The target is a glutathione S-transferase domain protein from Actinomycetes.

Target sequence: MTVDETLLHLCTPAERAAYELAGRIAPPSLDEVGFVHLSTPDQVALPAQRLFAGRTDLSLLVVDPAVLTDAGVEVRWEPGVPGDPESMRFPHAYGAVPAEAIRAVLPYPPGPDGFTAPQLP

Starting minibinder sequence: RPSPERVRRRVRRVIRRIREVKRRDPGDEERLADLFSRLRELLYYGNPGFGLEAAERLVAAVQ

Here is the predicted structure of the unmutated complex.
Amino acid sequence: MTVDETLLHLCTPAERAAYELAGRIAPPSLDEVGFVHLSTPDQVALPAQRLFAGRTDLSLLVVDPAVLTDAGVEVRWEPGVPGDPESMRFPHAYGAVPAEAIRAVLPYPPGPDGFTAPQLP
Amino acid sequence: RPSPERVRRRVRRVIRRIREVKRRDPGDEERLADLFSRLRELLYYGNPGFGLEAAERLVAAVQ
């Protein structure tokens, strides 16, 4: 699995616990906008800093895109927020991500100047 | 997708919740952090009809 094929879901401890109980990644955004936010390793520091600045308790769920395909969960590459460059596209999973797609759970603490690209196994 | 007005109502509800937690249980740092993260999610991804600079000013004002 190369860095370009790796998808990540950034979550809090409370979200992680809810996903474990439910057997799938189904955050509130899924109900609100119809998809689960994902990131590549090169991208994930940006939403971490935007949404979770100062948090030291985050986790990265490493998501296998082949399992998403097998489950019929479409991944679309779309702009993140208004004002971001049009070429800056994030993977959006259009459906709940089954727990079987989670390859690893990694702690994701910030560095001294904020979040940086994660080191993946 | 919800309208910008509906998103703004959700934003106001989260802000009210933050203020309530601060009044009743200010030591619950994890709940406050989760609520601020939820507030930022609505402001950035929910499209409340105002720009990112205004969103950051709103977050700062709530802290």

All structures and binding effects described here are computed predictions, and none has been measured.

Trial 1 makes three replacements in the binder: Arg10Phe in helix 1, and Glu30Gln and Glu41Val in helix 2. Predicted binding is much stronger. Glu30 sits near the target's Asp57, another negative charge, whereas neutral Gln30 hydrogen-bonds to it. Glu41 only grazes the target's Ser29, His37 and Leu51, while Val41 settles against Leu51. Phe10 makes fuller contact with target Glu32 than the arginine does.

Elsewhere, the binder's Arg1 gains contacts with target Phe35, Glu78 and Tyr94, and its Arg40 loses a hydrogen bond to the backbone of target Arg50. Relief of repulsion and a better nonpolar match plausibly contribute, though their effects cannot be separated. This variant becomes the parent sequence, on which further replacements are made.

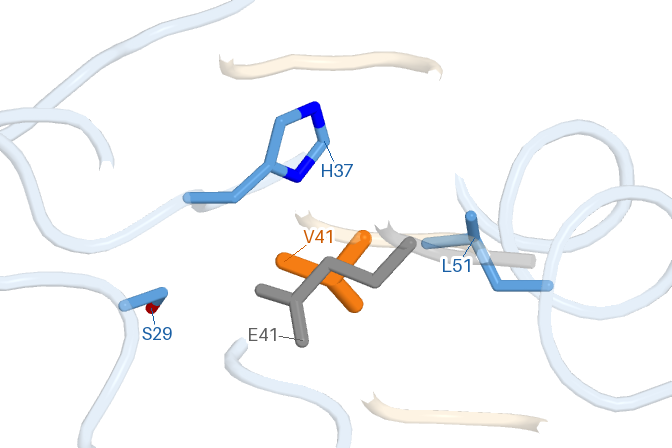
Glu41Val beside target Ser29, His37 and Leu51, with the old side chain in gray, the new one in orange and target residues in blue. Throughout, dashed lines are the polar contacts of just the one model drawn; the description keeps to bonds found in a majority of the models.

Trial 2 combines Gln30Asn, Leu42Asn and Tyr45Leu, all in helix 2, and predicted binding is much weaker. In the parent sequence, Gln30 bonds to target Asp57, Leu42 rests against target Glu32, and Tyr45 lies among target Phe35, His37, Leu51, Gly80 and Val81. The variant cannot be placed reliably on the target, so its contacts are unknown. Losing the broad aromatic ring is one possible cause.

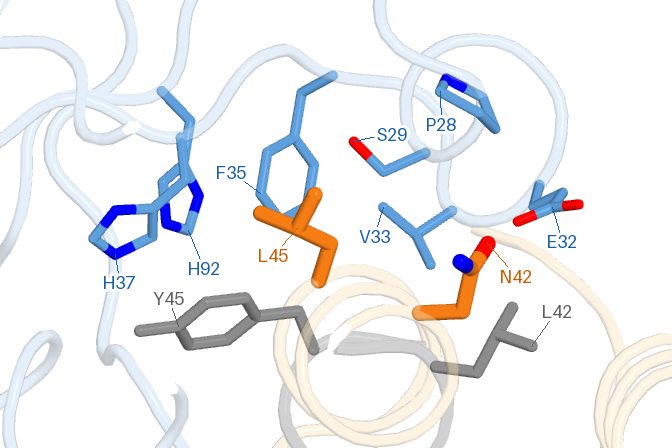
Tyr45Leu and Leu42Asn, overlaid on the parent's pose, near target Glu32, Val33, Phe35 and His37.

Trial 3 pairs Arg1Lys, at the binder's N-terminus, with Ser37Thr in helix 2. The pair weakens predicted binding. Lys1 still touches target Phe35 but lacks arginine's salt bridge to target Glu78 and hydrogen bond to target Tyr94. Thr37 keeps serine's contacts with target Phe52 and Arg55. This suggests, without proving, that position 1 benefits from arginine's branched guanidinium group, which can serve several partners at once.

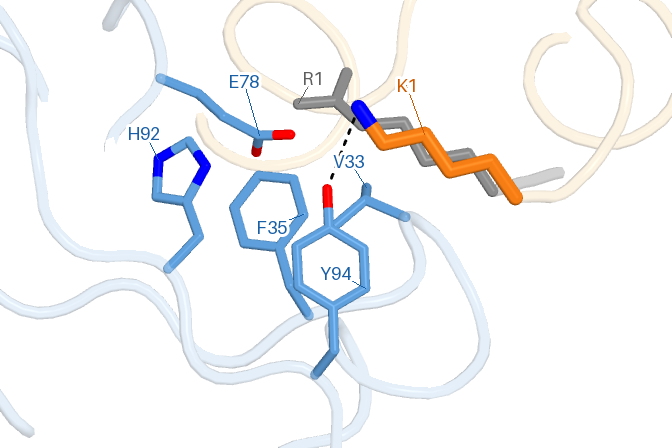
Arg1Lys with target Phe35, Glu78 and Tyr94.

In trial 4, Phe10Ala, Tyr44Trp in helix 2 and Asn47Leu in the following loop give stronger predicted binding. Ala10 still meets target Glu32, Trp44 covers the same target residues as tyrosine (Arg50, Leu51 and Val81), and Leu47 has no lasting contact. Binder Tyr45 picks up target Val33, while binder Ala33 and Ser37 lose their hydrogen bonds to target Arg55. The larger indole ring may cover its patch more fully, but it is not tested alone. All three replacements enter the parent sequence.

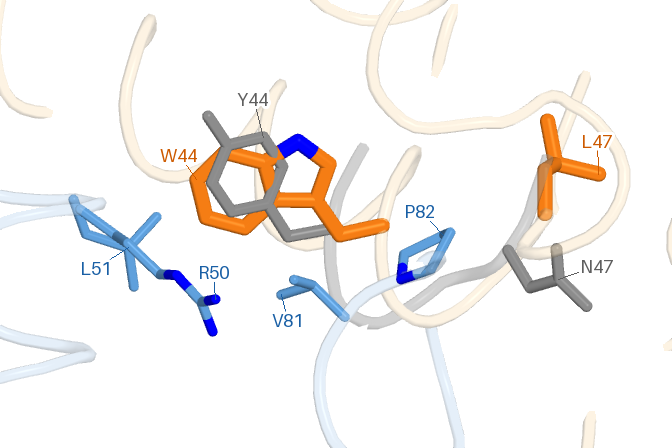
Tyr44Trp and Asn47Leu near target Arg50, Leu51, Val81 and Pro82.

Trial 5 introduces Arg6Tyr in helix 1 with Leu42Asn and Tyr45Gln. Predicted binding falls sharply. Arg6 only brushes target Asp31, but Leu42 lies against target Glu32, and Tyr45 against target Val33, Phe35 and Gly80. Polar amides may be poor substitutes for these packing side chains, although no dependable model of the variant complex emerges to show it.

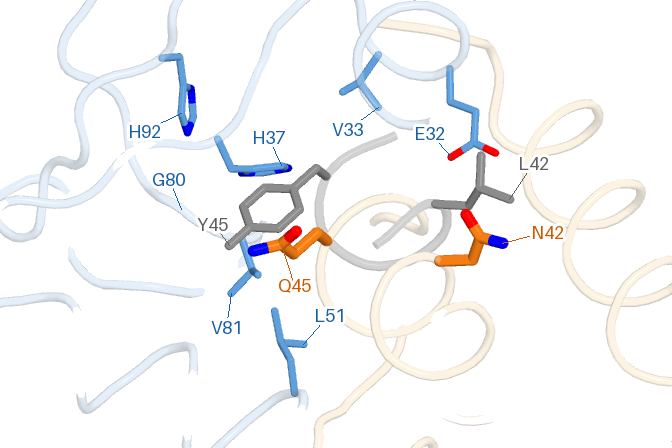
Tyr45Gln and Leu42Asn with target Glu32, Val33, Gly80 and Val81.

With Tyr45Phe and the loop replacement Gly51Tyr, trial 6 yields much weaker predicted binding. Phenylalanine keeps the ring that meets target Val33, Phe35 and Gly80 in the parent sequence, but drops the hydroxyl. Tyr51 adds bulk where glycine just skirts target Pro82, and could restrict the loop. The variant's placement is uncertain, and either change could be responsible.

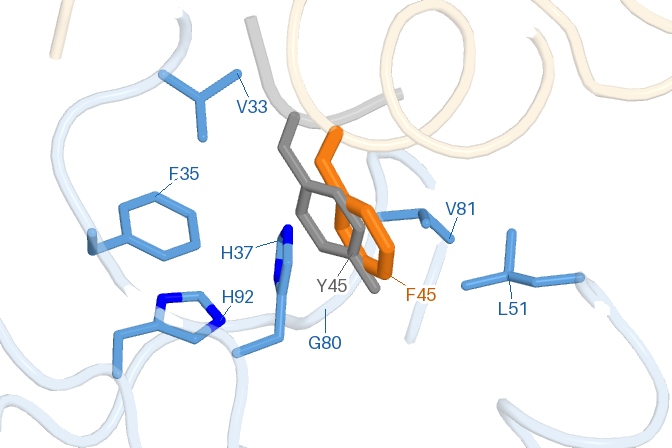
Tyr45Phe among target Val33, Phe35, His37, Gly80 and Val81.

Trial 7 alters helix 2 with Ser37Tyr, Trp44Val and Gly46Val, and the variant is predicted to bind much more weakly. Tyr37 reaches target Thr12 and hydrogen-bonds to target Glu15, but gives up serine's bond to the backbone of target Leu51. Of tryptophan's target partners, Val44 retains only Val81. Val46 gains contact with target Glu32 and Val33, while binder Arg1 loses target Phe35 and Tyr94. The new contacts apparently fail to repay the losses.

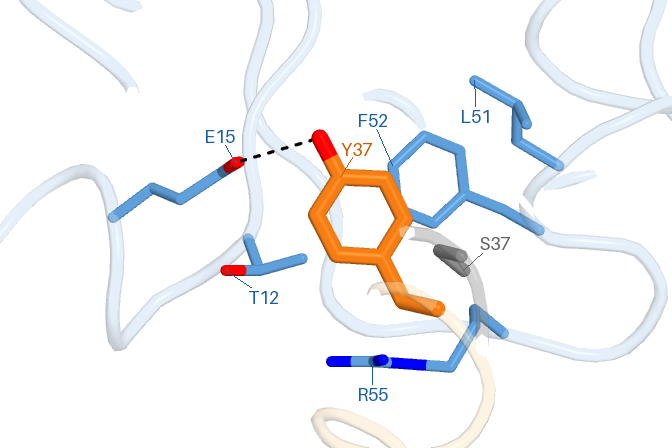
Ser37Tyr with target Thr12, Glu15, Leu51 and Phe52.

Trial 8 tests Ala33Tyr and Arg38Asn in helix 2 with Leu52Asn in helix 3. The result is much weaker predicted binding. Binder Ala33 and Leu52 are marginal to the interface, whereas Arg38 leans on target Pro28 and forms a salt bridge with target Glu32. Short, neutral asparagine cannot supply that charge pair, a possible explanation that the variant's unresolved position leaves open.

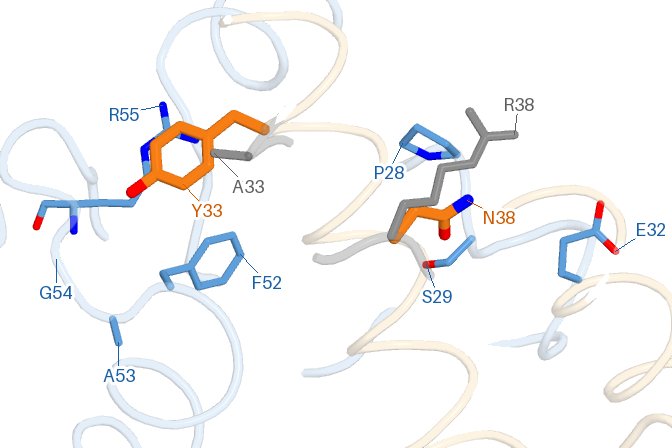
Ala33Tyr and Arg38Asn near target Pro28, Glu32, Phe52 and Arg55.

Gln30Glu, Val41Arg and Leu42Ala make up trial 9, and they greatly weaken predicted binding. They restore a negative charge near target Asp57, put a long charged side chain where valine meets target Leu51, and trim the leucine that touches target Glu32. Each could hurt, but there is no trustworthy bound structure from which to read new contacts.

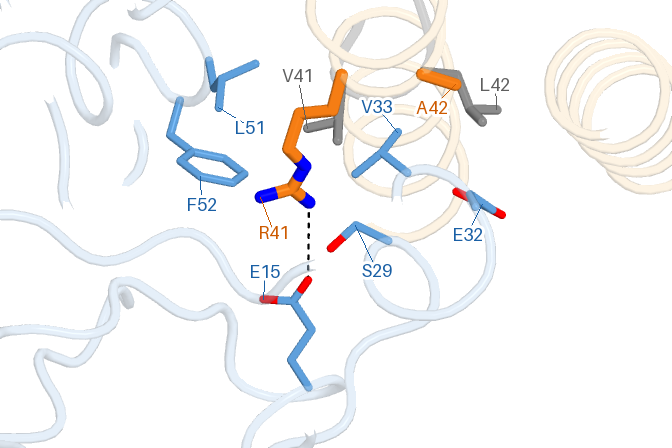
Val41Arg and Leu42Ala with target Glu15, Glu32 and Leu51.

Trial 10 brings in Ala10His and the loop replacement Phe50Met. Predicted binding becomes stronger. His10 lies against target Glu32 just as alanine does, and neither side chain at binder position 50 holds a consistent contact with the target. The contacts therefore do not explain the gain. Both replacements are carried forward in the parent sequence.

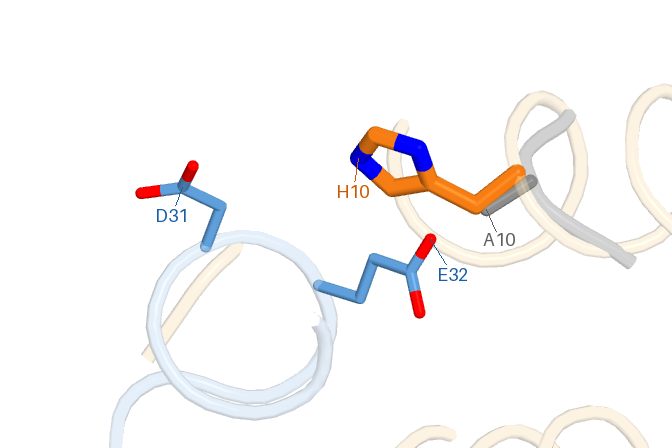
Ala10His beside target Asp31 and Glu32.

Trial 11 changes each helix, through Val7Phe, Val41Glu and Leu52Arg, and predicted binding is far weaker. Binder Val7 and Leu52 make only glancing contact with target Glu32 and Pro82, respectively, while Val41 sits against target Leu51. The variant finds no convincing bound arrangement. A carboxylate beside that leucine is a plausible liability, consistent with trial 1.

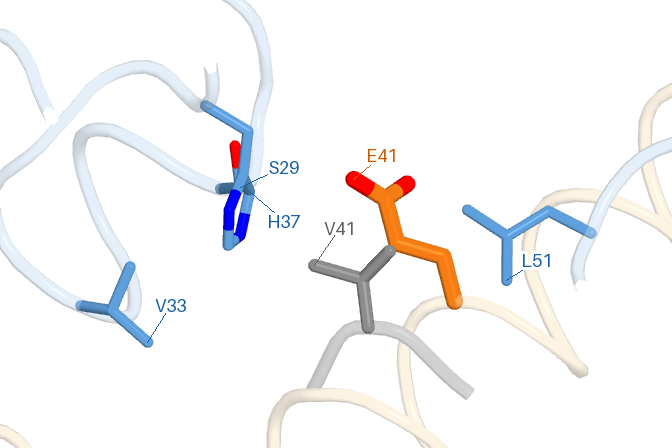
Val41Glu with target Ser29, Val33, His37 and Leu51.

In trial 12, His10Ala, Ser37Ala and Val41Arg leave predicted binding much weaker. Ala10 maintains contact with target Glu32. Ala37 still touches target Phe52 but has no hydroxyl to bond with the backbone of target Leu51. Arg41 contacts target His37 and Leu51 and even forms a salt bridge with target Glu15, while binder Tyr45 loses target Val33. A new salt bridge need not bring a net gain, perhaps because charged groups must shed water to enter an interface.

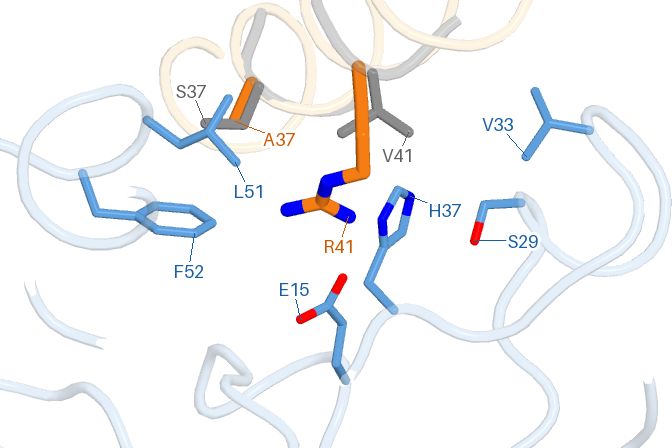
Val41Arg and Ser37Ala near target Glu15, His37, Leu51 and Phe52.

Trial 13 applies Arg1Asn and Ser37Leu. A large drop in predicted binding follows. Asparagine lacks the charge and reach with which Arg1 engages target Phe35, Glu78 and Tyr94, and leucine's side chain cannot reproduce the hydrogen bond from Ser37 to target Leu51. These are inferences from the parent sequence, since the variant has no reliable placement.

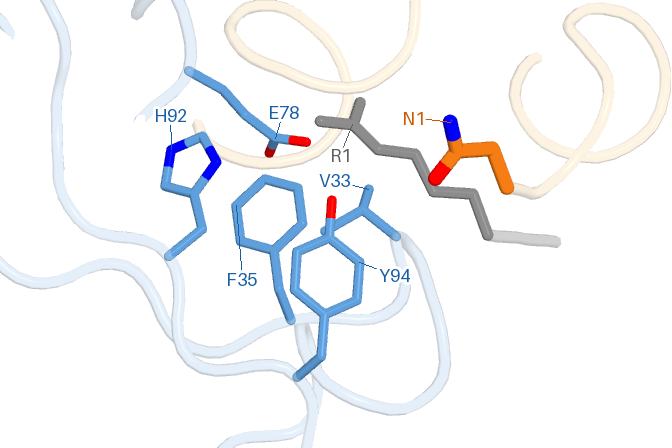
Arg1Asn with target Phe35, Glu78 and Tyr94.

Trial 14 joins Pro2His near the N-terminus, Val14Tyr in helix 1 and Trp44Tyr, giving weaker predicted binding. Each adds a hydrogen bond: His2 to the backbone of target Asp31, Tyr14 to target Glu32, and Tyr44 to the backbone of target Arg50. However, binder Arg38 loses its salt bridge with target Glu32, Arg1 its bond to target Tyr94, and Tyr45 its contact with target Val33. The added bonds may come at the expense of more useful interactions.

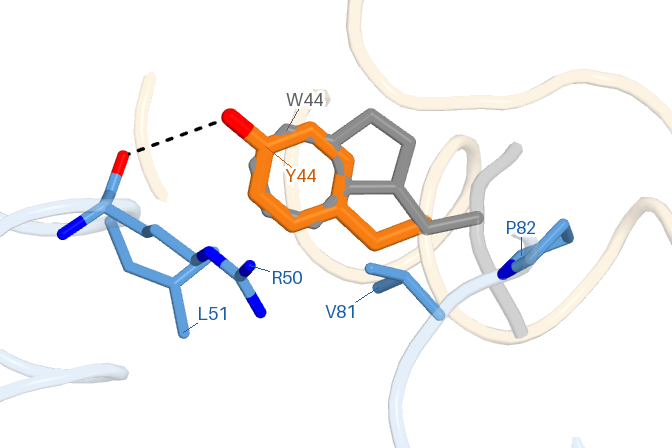
Trp44Tyr beside target Arg50, Leu51, Val81 and Pro82.

For trial 15, the replacements are Pro2Met, Tyr45Thr and Gly46Trp, and predicted binding is much weaker. In the parent sequence, Pro2 rests on target Glu32 and Val33, Tyr45 spans target Val33, Phe35, Gly80 and Val81, and Gly46 lies at the edge of target Val33. Threonine is probably too small to replace the ring, and tryptophan may crowd its neighbours, but the modelled complex is too uncertain to tell.

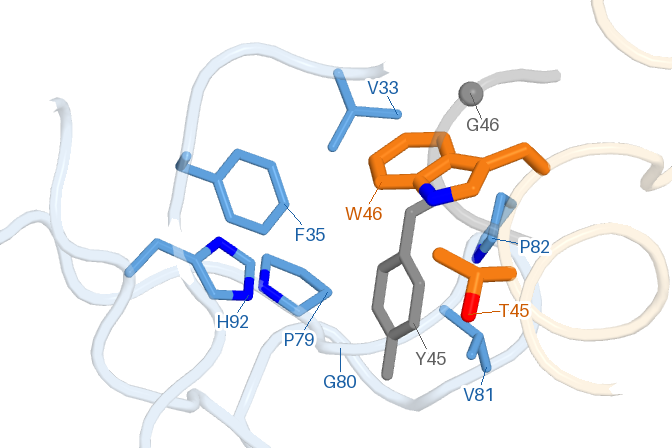
Tyr45Thr and Gly46Trp among target Val33, Phe35, Gly80 and Val81.

Trial 16 uses His10Arg, Gln30Glu and Val41Gln, which together weaken predicted binding greatly. Arg10 forms salt bridges with target Asp31 and Glu32, but Glu30 exchanges a hydrogen bond to target Asp57 for likely repulsion. Gln41 still touches target Leu51, now with a polar side chain. Binder Arg1 shifts to target Val33, abandoning Phe35, Glu78 and Tyr94. These costs seem to outweigh the new charge pairs.

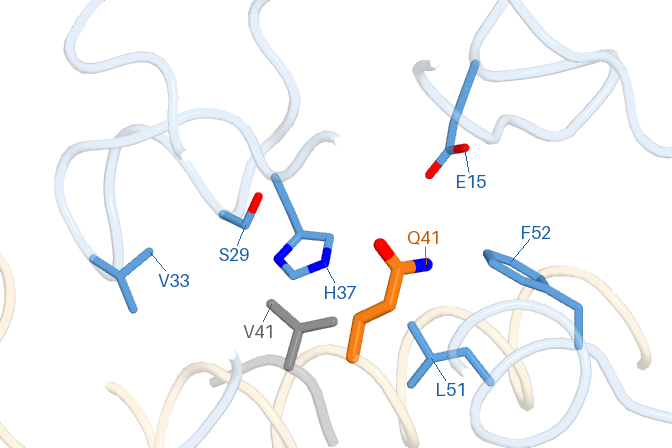
Val41Gln with target Ser29, His37, Leu51 and Phe52.

Trial 17 combines Arg1His, Gln30Ala and Ser37Thr. Predicted binding is far weaker than for the parent sequence. His1 hydrogen-bonds to target Arg76 and touches target Tyr94, but lacks the salt bridge to target Glu78. Ala30 loses the bond to target Asp57, and Thr37 keeps target Phe52 without bonding to the backbone of target Leu51. The loss may be shared among all three sites.

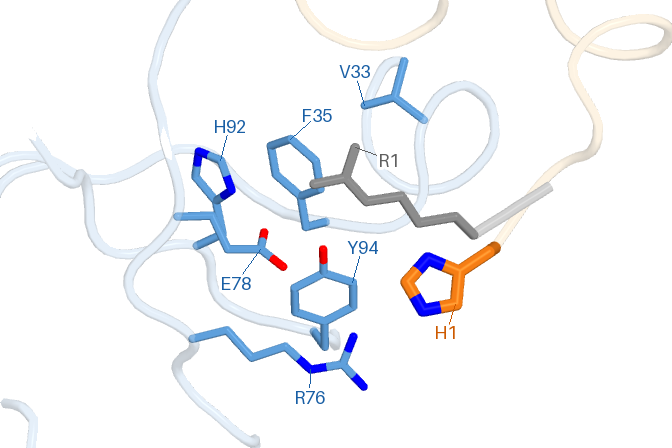
Arg1His near target Phe35, Arg76, Glu78 and Tyr94.

The best design overall is the parent sequence established in trial 10, with much stronger predicted binding than the start and a confidently modelled interface. Relative to the start, it carries Arg10His, Glu30Gln, Glu41Val, Tyr44Trp, Asn47Leu and Phe50Met.

Final sequence: RPSPERVRRHVRRVIRRIREVKRRDPGDEQRLADLFSRLRVLLWYGLPGMGLEAAERLVAAVQ

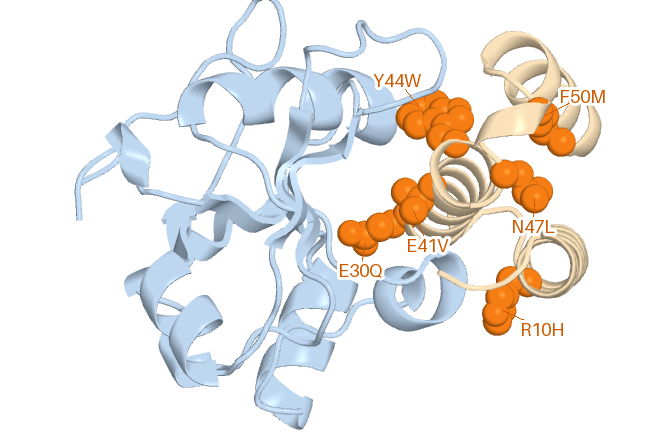
The final complex, with the target in pale blue, the binder in pale orange and side chains that differ from the start as orange spheres.

For this target, the predictions favor a binder whose helix 2 presents a nonpolar and aromatic face: compact Val41 against target Leu51, Trp44 across target Arg50, Leu51 and Val81, and Tyr45 among target Val33, Phe35, Gly80 and Val81. Binder Pro2, His10 and Leu42 add packing around target Glu32.

Around that face, they favor well-matched polar groups. These are Arg1 reaching target Glu78 and Tyr94, neutral Gln30 beside target Asp57, and small Ser37 bonding to the backbone of target Leu51. Salt bridges join binder Asp34 to target Arg55 and binder Arg38 to target Glu32.

The predictions disfavor an acid at binder position 30, charged or polar side chains at 41, smaller ones at 44, and replacing Arg1, Ser37 or Tyr45, even conservatively. Because every trial changes several residues, these preferences are inferred from patterns. Taken together, they favor preserving the existing network over adding hydrogen bonds or salt bridges that disturb it.